# Binding an AbiEi family antitoxin around a helical tryptophan

A tryptophan on a helix near the target's N terminus is the landmark of this site, with nonpolar side chains beside it and a lysine farther off. The target is an AbiEi family antitoxin of a type IV toxin-antitoxin system from Gammaproteobacteria, possibly a single domain of it. The binder is a 93-residue helical miniprotein. All structures and effects on binding described here come from computational prediction, not laboratory measurement.

Target sequence: MSRGLGAIHIWIEHYRTVLRPKLGGIRLVAPGDWREIPLTPNDYWGGEVAADELTRYLQPYELQLFTFEPLQKKLALLKAKPDPAGRLWLVPAFWGKGLDININAKALLAVAELLASSDSRNKEVAELINEQYLHLKILPETRV

Starting binder: MSEEEKKKKLSEEAKQRLNHLLLIILLSEKIFPEEEISPETKEEAIREIIEELAYYGSPEQVEEAEKKAIAELKKTGSIKAVIELLKKFIKEQ

Folding the sequences together gives this model.
Amino acid sequence: MSRGLGAIHIWIEHYRTVLRPKLGGIRLVAPGDWREIPLTPNDYWGGEVAADELTRYLQPYELQLFTFEPLQKKLALLKAKPDPAGRLWLVPAFWGKGLDININAKALLAVAELLASSDSRNKEVAELINEQYLHLKILPETRV
Amino acid sequence: MSEEEKKKKLSEEAKQRLNHLLLIILLSEKIFPEEEISPETKEEAIREIIEELAYYGSPEQVEEAEKKAIAELKKTGSIKAVIELLKKFIKEQ
């Protein structure tokens, strides 16, 4: 039983229970088309947008945008209205700025966020990303 | 190549699979720094990698890899250090 838990499952669970609650950031009213949001090299899509980019299987609803830019600068550039119930979550990137976010890192970030959600459809997409990119034996169960 | 040498070498497919697993673990550690995972849980994660090696490698290769990995974990407490050691070990097989 205990052998079914690998280091990757531990890291993903750490994201859900420890890191994600501490990420902070700003919730914003989402634009009509997230594809029109201007990105810089310091910006990285996570969550459902990253999952759509990796699989083309999910229509993103919740939008997670990581940035190394100061949030107030990014807010001004986005011209988006803050809203605690907003679907666009602008988040300070929590990894080291020099880390190359390649396709596998993007997959890890996407899977971690999808599994942290309560949406069962997101669990299915996380399994698809795992099959295509990560090849883990067992993914952690979702929060639900 | 002798039959003995064939039995000692990991196939390129085995090396690719093992290196992929090590890469994913290393990337997860770099992205999601962990500070509260117990030494026992770290050892369990490392043993999972060793068990995957056992699917492909000889008992001698597995024993050597396990000894080196556990010793490095005890010395450093660092999964990252162990992953780098195992990556080098697998390359040399």

The binder's helix 2 and the following loop lie against target W11, F94 and L108, while its helix 3 passes target G6, A7 and I10. At each step, a script mutates the parent, meaning the best design so far. Mutated positions always belong to the binder.

## Step 1: F32P and E34Q

Loop residue F32 packs against target W11, Y15, F94, L109 and A112, and its backbone hydrogen-bonds to W11. E34 also touches W11. The F32P/E34Q variant is predicted to bind far worse. It has no reliable pose, perhaps because proline shortens the side chain and constrains the loop, though E34Q may contribute.

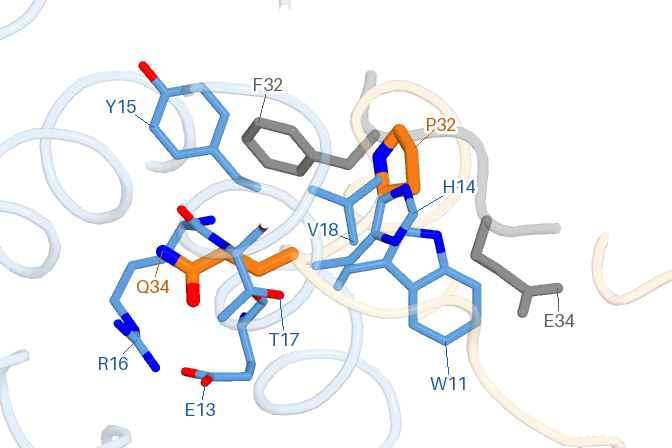
F32P and E34Q near target W11, H14 and Y15, overlaid on the parent's pose, with old side chains gray, new ones orange and target residues blue. Only one of the repeated predictions is pictured each time, with dashes for its possible hydrogen bonds; the text goes by what most predictions agree on, which may be fewer bonds.

## Step 2: R17F and E29I

On helix 2, R17 hydrogen-bonds to the backbone of target H135, and E29 rests on target W11. All told, the variant is expected to bind more weakly. Its placement is uncertain. Phenylalanine cannot make arginine's hydrogen bond, but either mutation could be responsible.

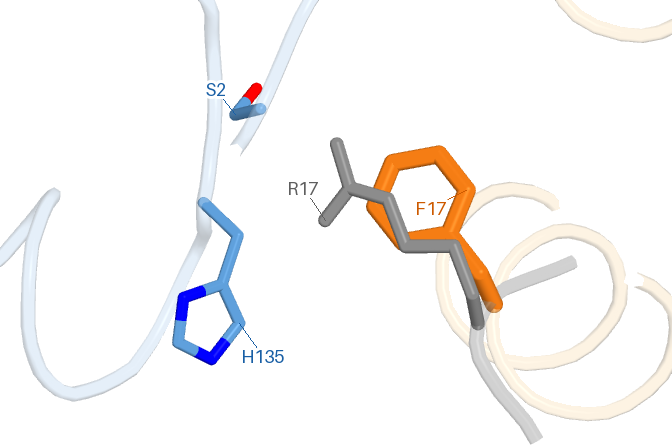
R17F beside target S2 and H135.

## Step 3: S28M and E48K

S28, on helix 2, touches target W11, while E48, on helix 3, hydrogen-bonds to the backbone of target G6. With S28M and E48K, predicted affinity rises sharply, and this variant becomes the parent.

M28 reaches target I8 and L108 as well as W11, and K48 lies against target A7. Binder E36 gains a salt bridge to target K22, while binder E52 loses one to K137. Methionine plausibly fills a nonpolar space that serine leaves open, although the two mutations share the credit.

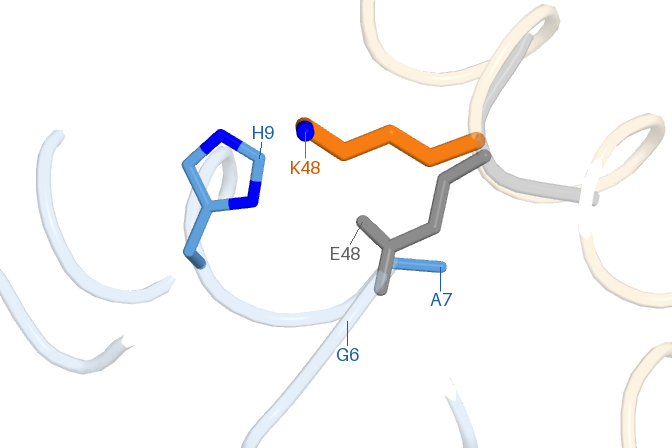
E48K near target G6, A7 and H9, with the old binder overlaid on the new pose.

## Step 4: R17Q and K48L

R17 now sits near the like charge of target K137, and K48 touches target A7. For this binder, the pair is predicted to hinder binding. Q17 only grazes target H135 and K137, L48 packs against A7, H9 and I10, and binder F32 loses target A112. Less repulsion and broader packing look favorable, so the contacts do not readily explain the loss.

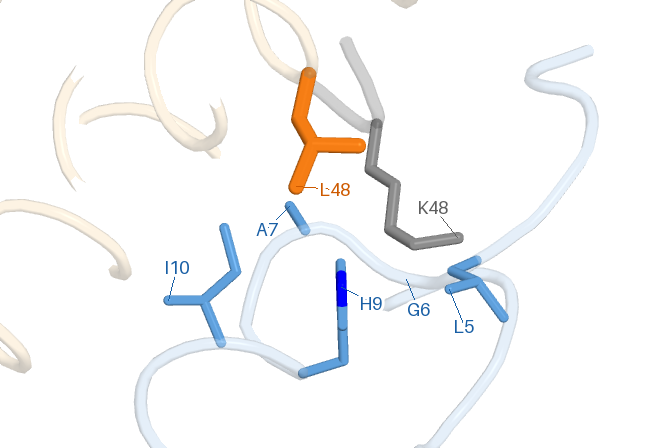
K48L among target L5, G6, A7, H9 and I10.

## Step 5: M28R and E44W

M28 nestles among target I8, W11 and L108, and E44, on helix 3, touches target I10. Carrying M28R and E44W, the binder is severely impaired in modelled binding. No convincing complex emerges. Burying a charge among nonpolar residues is a likely cost, though the bulky W44 may also interfere.

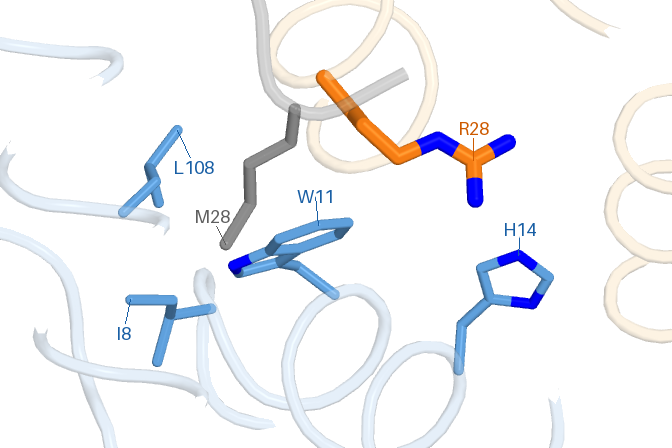
M28R among target I8, W11, H14 and L108.

## Step 6: R17S and F32I

R17 lies near target K137, and F32 contacts target W11, Y15, L19, F94 and A112. The prediction is that R17S with F32I greatly weakens binding. The binder finds no dependable position. Both side chains shrink, and their effects cannot be separated here.

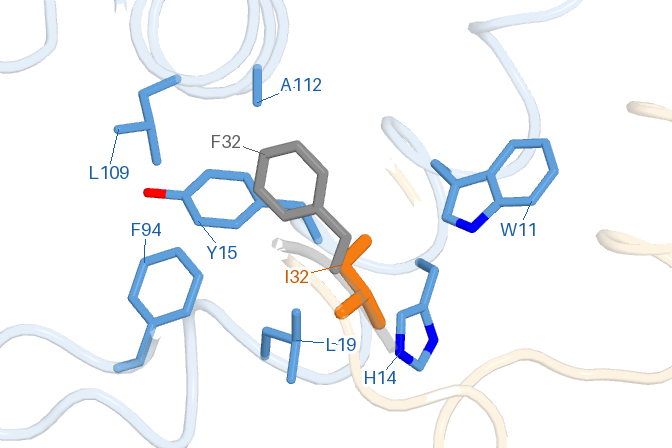
F32I near target W11, Y15, L19 and F94, overlaid on the parent's pose.

## Step 7: E44H and E52D

On helix 3, E44 touches target I10, and E52 brushes target K137 and I138. The E44H/E52D variant is computed to bind far worse, and its pose is unresolved. Such modest contacts hardly explain this, although both replacements generally favor a helix less than glutamate does.

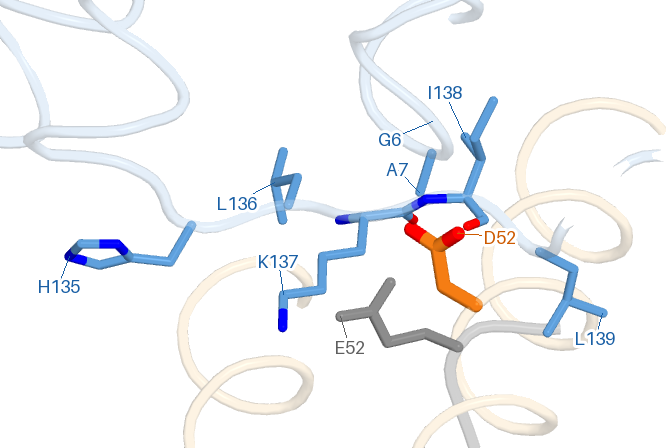
E52D near target G6, A7 and K137, overlaid on the parent's pose.

## Step 8: R17A and I25W

R17 neighbors target K137, while I25, on helix 2, packs against target W11. All told, the variant is predicted to bind much more weakly. It does not dock convincingly. Tryptophan may be too large for position 25, but losing the arginine could also matter.

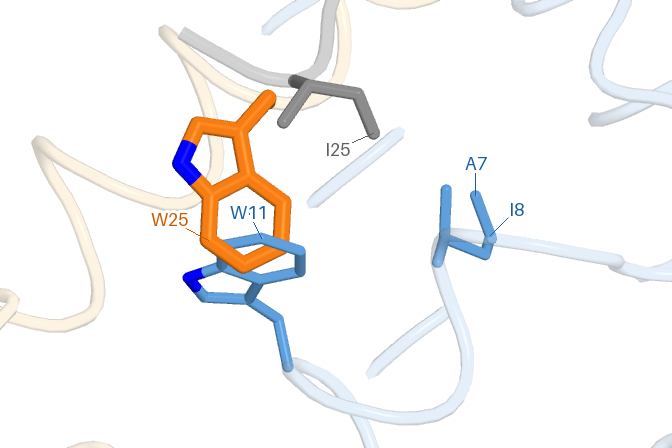
I25W beside target A7, I8 and W11, overlaid on the parent's pose.

## Step 9: E29W

E29 makes only glancing contact with target W11. With E29W, predicted affinity stays about where it was, and the parent is kept. W29 packs against target I10 and W11, and the backbones of binder M28 and E36 gain hydrogen bonds to W11 and H14, respectively. Binder I25 and A45 lose W11, however, and F32 loses target A112, so the changes may cancel.

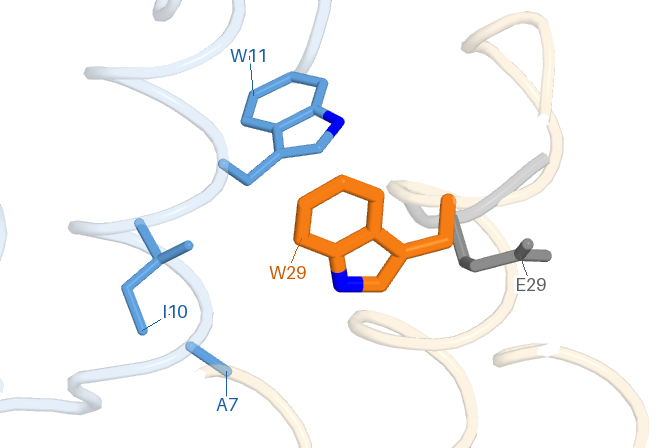
E29W beside target A7, I10 and W11.

## Step 10: I37T and K48L

Loop residue I37 rests on target H14, and K48 on target A7. For this binder, the pair is expected to hinder binding severely. No trustworthy pose results. Threonine offers H14 less nonpolar surface, but K48L also features in the loss at step 4, so neither is singled out.

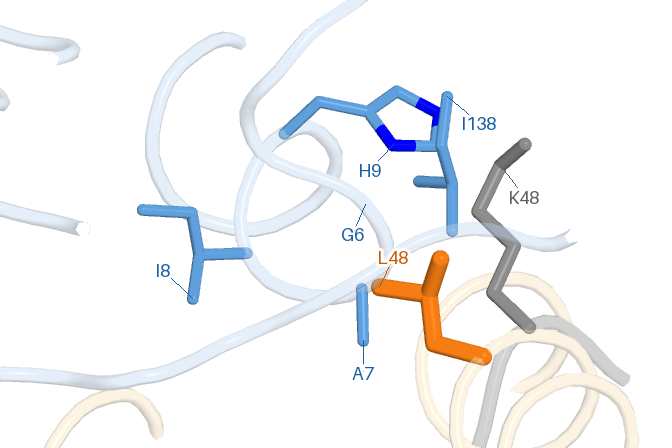
K48L near target G6, A7 and H9, overlaid on the parent's pose.

## Step 11: L21R

L21, on helix 2, makes slight contact with target L136. Carrying L21R, the binder is heavily impaired in predicted binding. R21 skims target H135, L136 and K137 without a firm interaction. Its charge may be unwelcome near K137, or leucine may support the helix in ways these contacts miss.

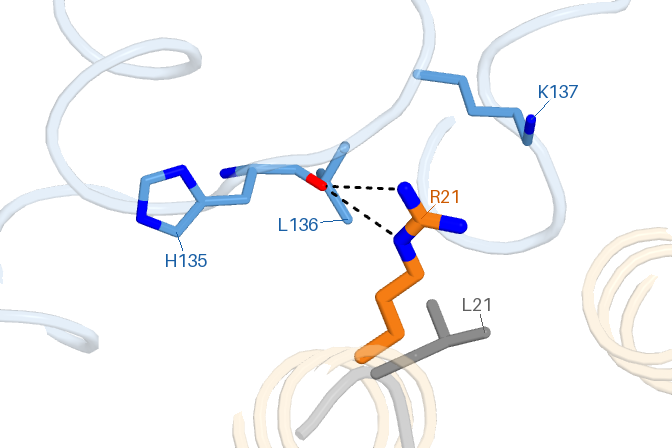
L21R near target H135, L136 and K137.

## Step 12: I31A

I31, at the end of helix 2, sits among target F94, A105, L108 and L109. The prediction is that I31A greatly weakens binding. The binder no longer settles into a clear position. Alanine's methyl group probably leaves this hydrophobic pocket underfilled.

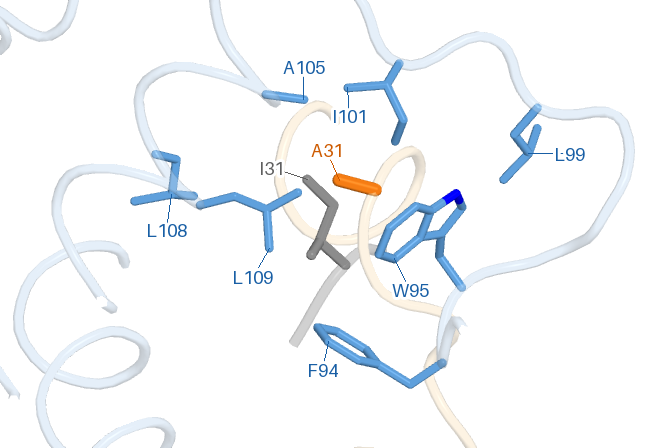
I31A among target F94, A105, L108 and L109.

## Step 13: F32L and I37Y

F32 spans target W11, Y15, L19, F94 and A112, and I37 touches target H14. The F32L/I37Y variant is predicted to bind far worse, with no reliable docking. Leucine may fit the ring's space poorly, or tyrosine may crowd the loop.

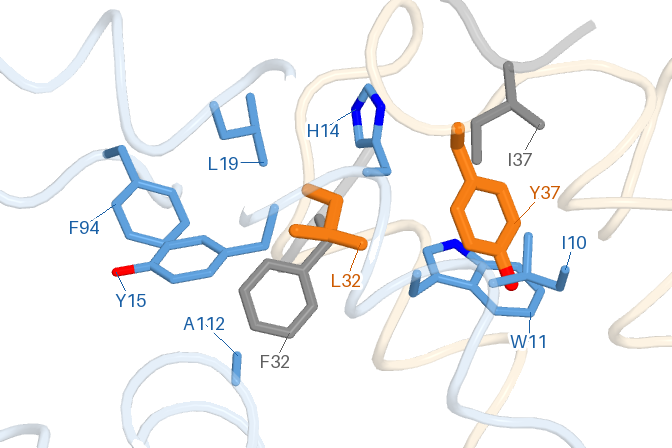
F32L and I37Y near target W11, H14 and F94, overlaid on the parent's pose.

## Step 14: E36I and E51A

Loop residue E36 packs against target V18 and forms a salt bridge with K22. E51, on helix 3, has no lasting target contact. All told, the variant is computed to bind much more weakly. I36 merely brushes target H14, and A51 also lacks steady contact. The lost salt bridge is a plausible cause, though E51A could act indirectly.

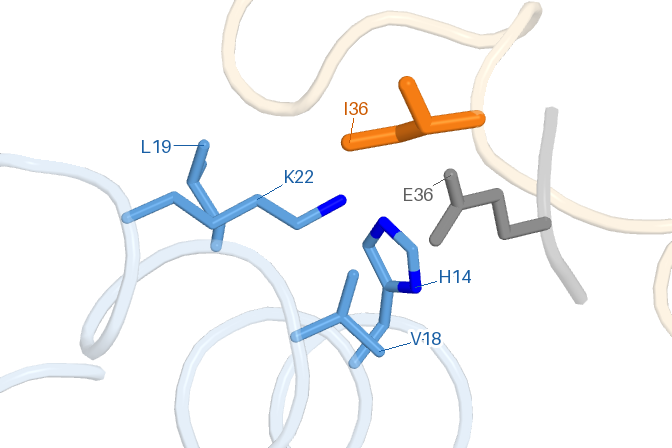
E36I near target H14, V18, L19 and K22.

## Step 15: L21V

L21 lightly touches target L136. With L21V, predicted affinity falls steeply, and the pose becomes uncertain. Valine is uncharged, so repulsion cannot explain both losses at this position. Leucine's shape may help seat helix 2, though its sparse contacts leave that open.

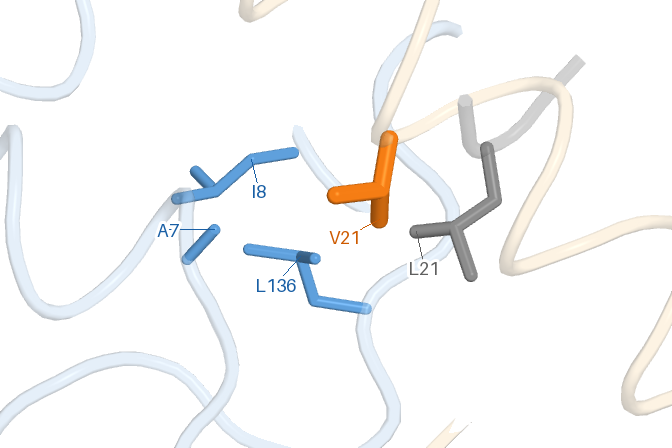
L21V near target A7, I8 and L136.

## Step 16: F32L

The ring of F32 lies against target W11, Y15, L19, F94 and A112. For this binder, F32L alone is predicted to hinder binding severely. No well-defined complex forms. This mutation could by itself account for step 13, and it suggests that hydrophobicity alone is not enough here.

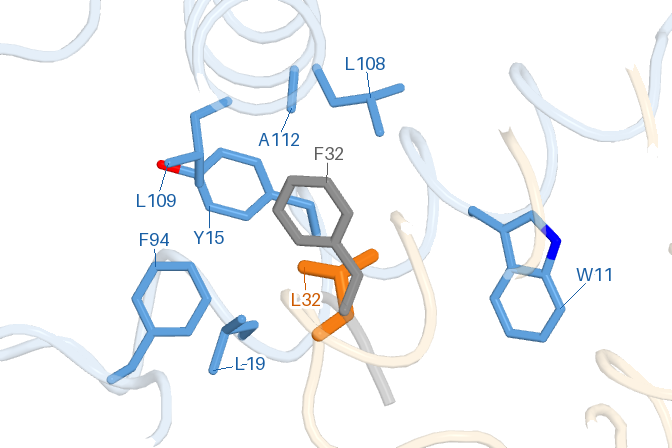
F32L among target W11, Y15, L19, F94 and A112.

## Step 17: L27E

L27, on helix 2, packs against target N104, A105 and L108. Carrying L27E, the binder is about unchanged in modelled binding, so the parent stays. E27 keeps those contacts and hydrogen-bonds to target N102, while binder E29 gains a hydrogen bond to W11. The position probably lies at a polar rim, where glutamate can pack its stem and expose its charge.

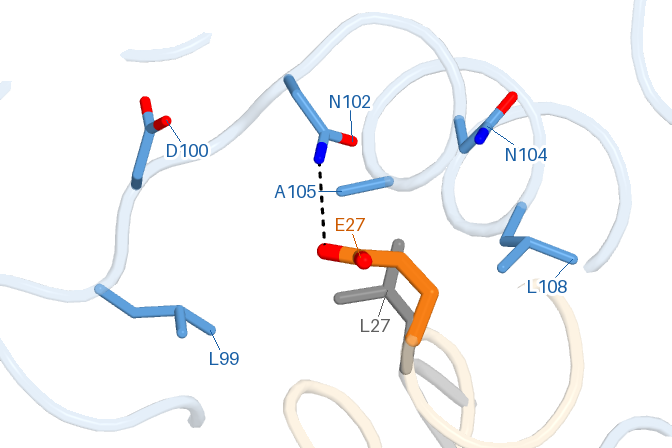
L27E beside target N102, N104, A105 and L108.

## Step 18: E29W and F32I

E29 grazes target W11, while F32 contacts W11, Y15, L19, F94 and A112. The prediction is that E29W with F32I strengthens binding, and this variant becomes the parent.

W29 packs against target W11, and I32 against W11, H14 and L19. Binder M28 gains a backbone hydrogen bond to W11, and binder I31 gains W11 but loses L109. Binder I25 and A45 lose W11. E29W alone is neutral, and F32I with R17S fares badly, so the benefit seems to depend on context, perhaps through joint repacking around W11.

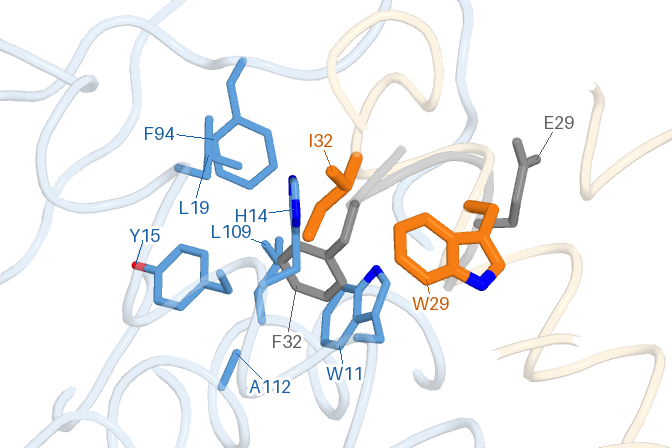
F32I and E29W around target W11, H14, Y15 and L19.

## Step 19: Y55D

Y55, on helix 3, has only marginal contact with target K137. The Y55D variant is predicted to bind better and is carried forward. D55 forms a salt bridge with K137, and binder E52 gains contact with target G6. Replacing a loosely engaged ring with a complementary charge likely explains the gain.

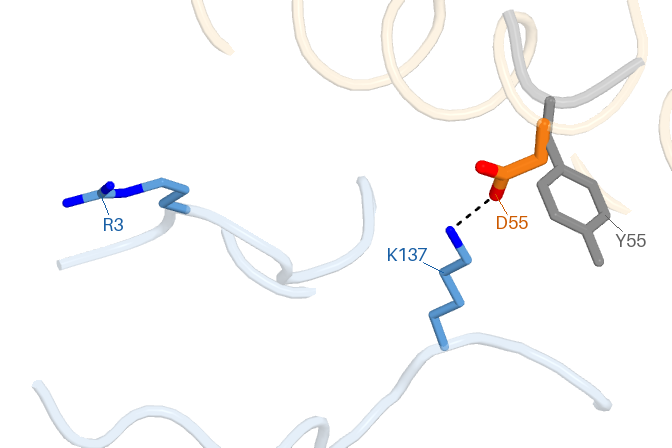
Y55D near target R3 and K137.

## The resulting binder

The best design carries S28M, E29W, F32I, E48K and Y55D. It is predicted to bind far better than the start, with a confidently modelled interface.

Final sequence: MSEEEKKKKLSEEAKQRLNHLLLIILLMWKIIPEEEISPETKEEAIRKIIEELADYGSPEQVEEAEKKAIAELKKTGSIKAVIELLKKFIKEQ

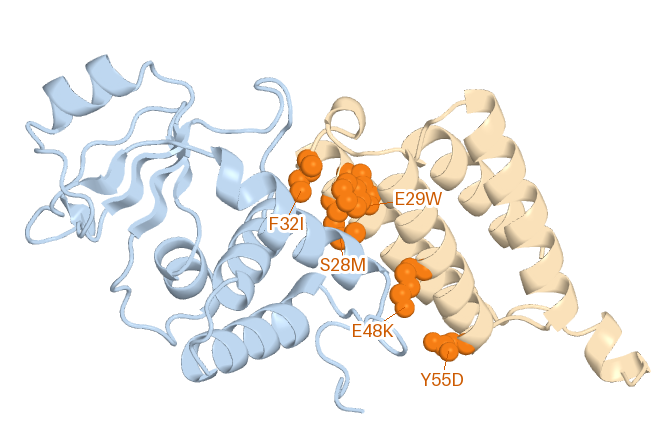
The final complex, with the target pale blue, the binder pale orange and side chains that differ from the start as orange spheres.

## What this target wants

The predictions favor a closely fitted hydrophobic cluster around target W11. Binder position 28 suits a long, uncharged side chain such as methionine, reaching target I8 and L108. Position 31 needs nonpolar bulk against target F94, A105 and L108. Position 32 works as phenylalanine, or as isoleucine alongside W29. Binder I24 extends the cluster toward target L134 and L136, and binder H20 hydrogen-bonds to the L134 backbone.

At the edges, the predictions favor aspartate at binder position 55, facing target K137. K48, introduced with M28, ends up hydrogen-bonding to the backbone of target L5. Position 27 accepts leucine or glutamate.

The clearest changes to avoid are alanine at 31, leucine alone at 32, and arginine or valine in place of L21, despite its slight target contact. Replacing binder R17, E36, I37 or E44 also accompanies predicted losses, but only in paired mutations, so the case for keeping each is less certain.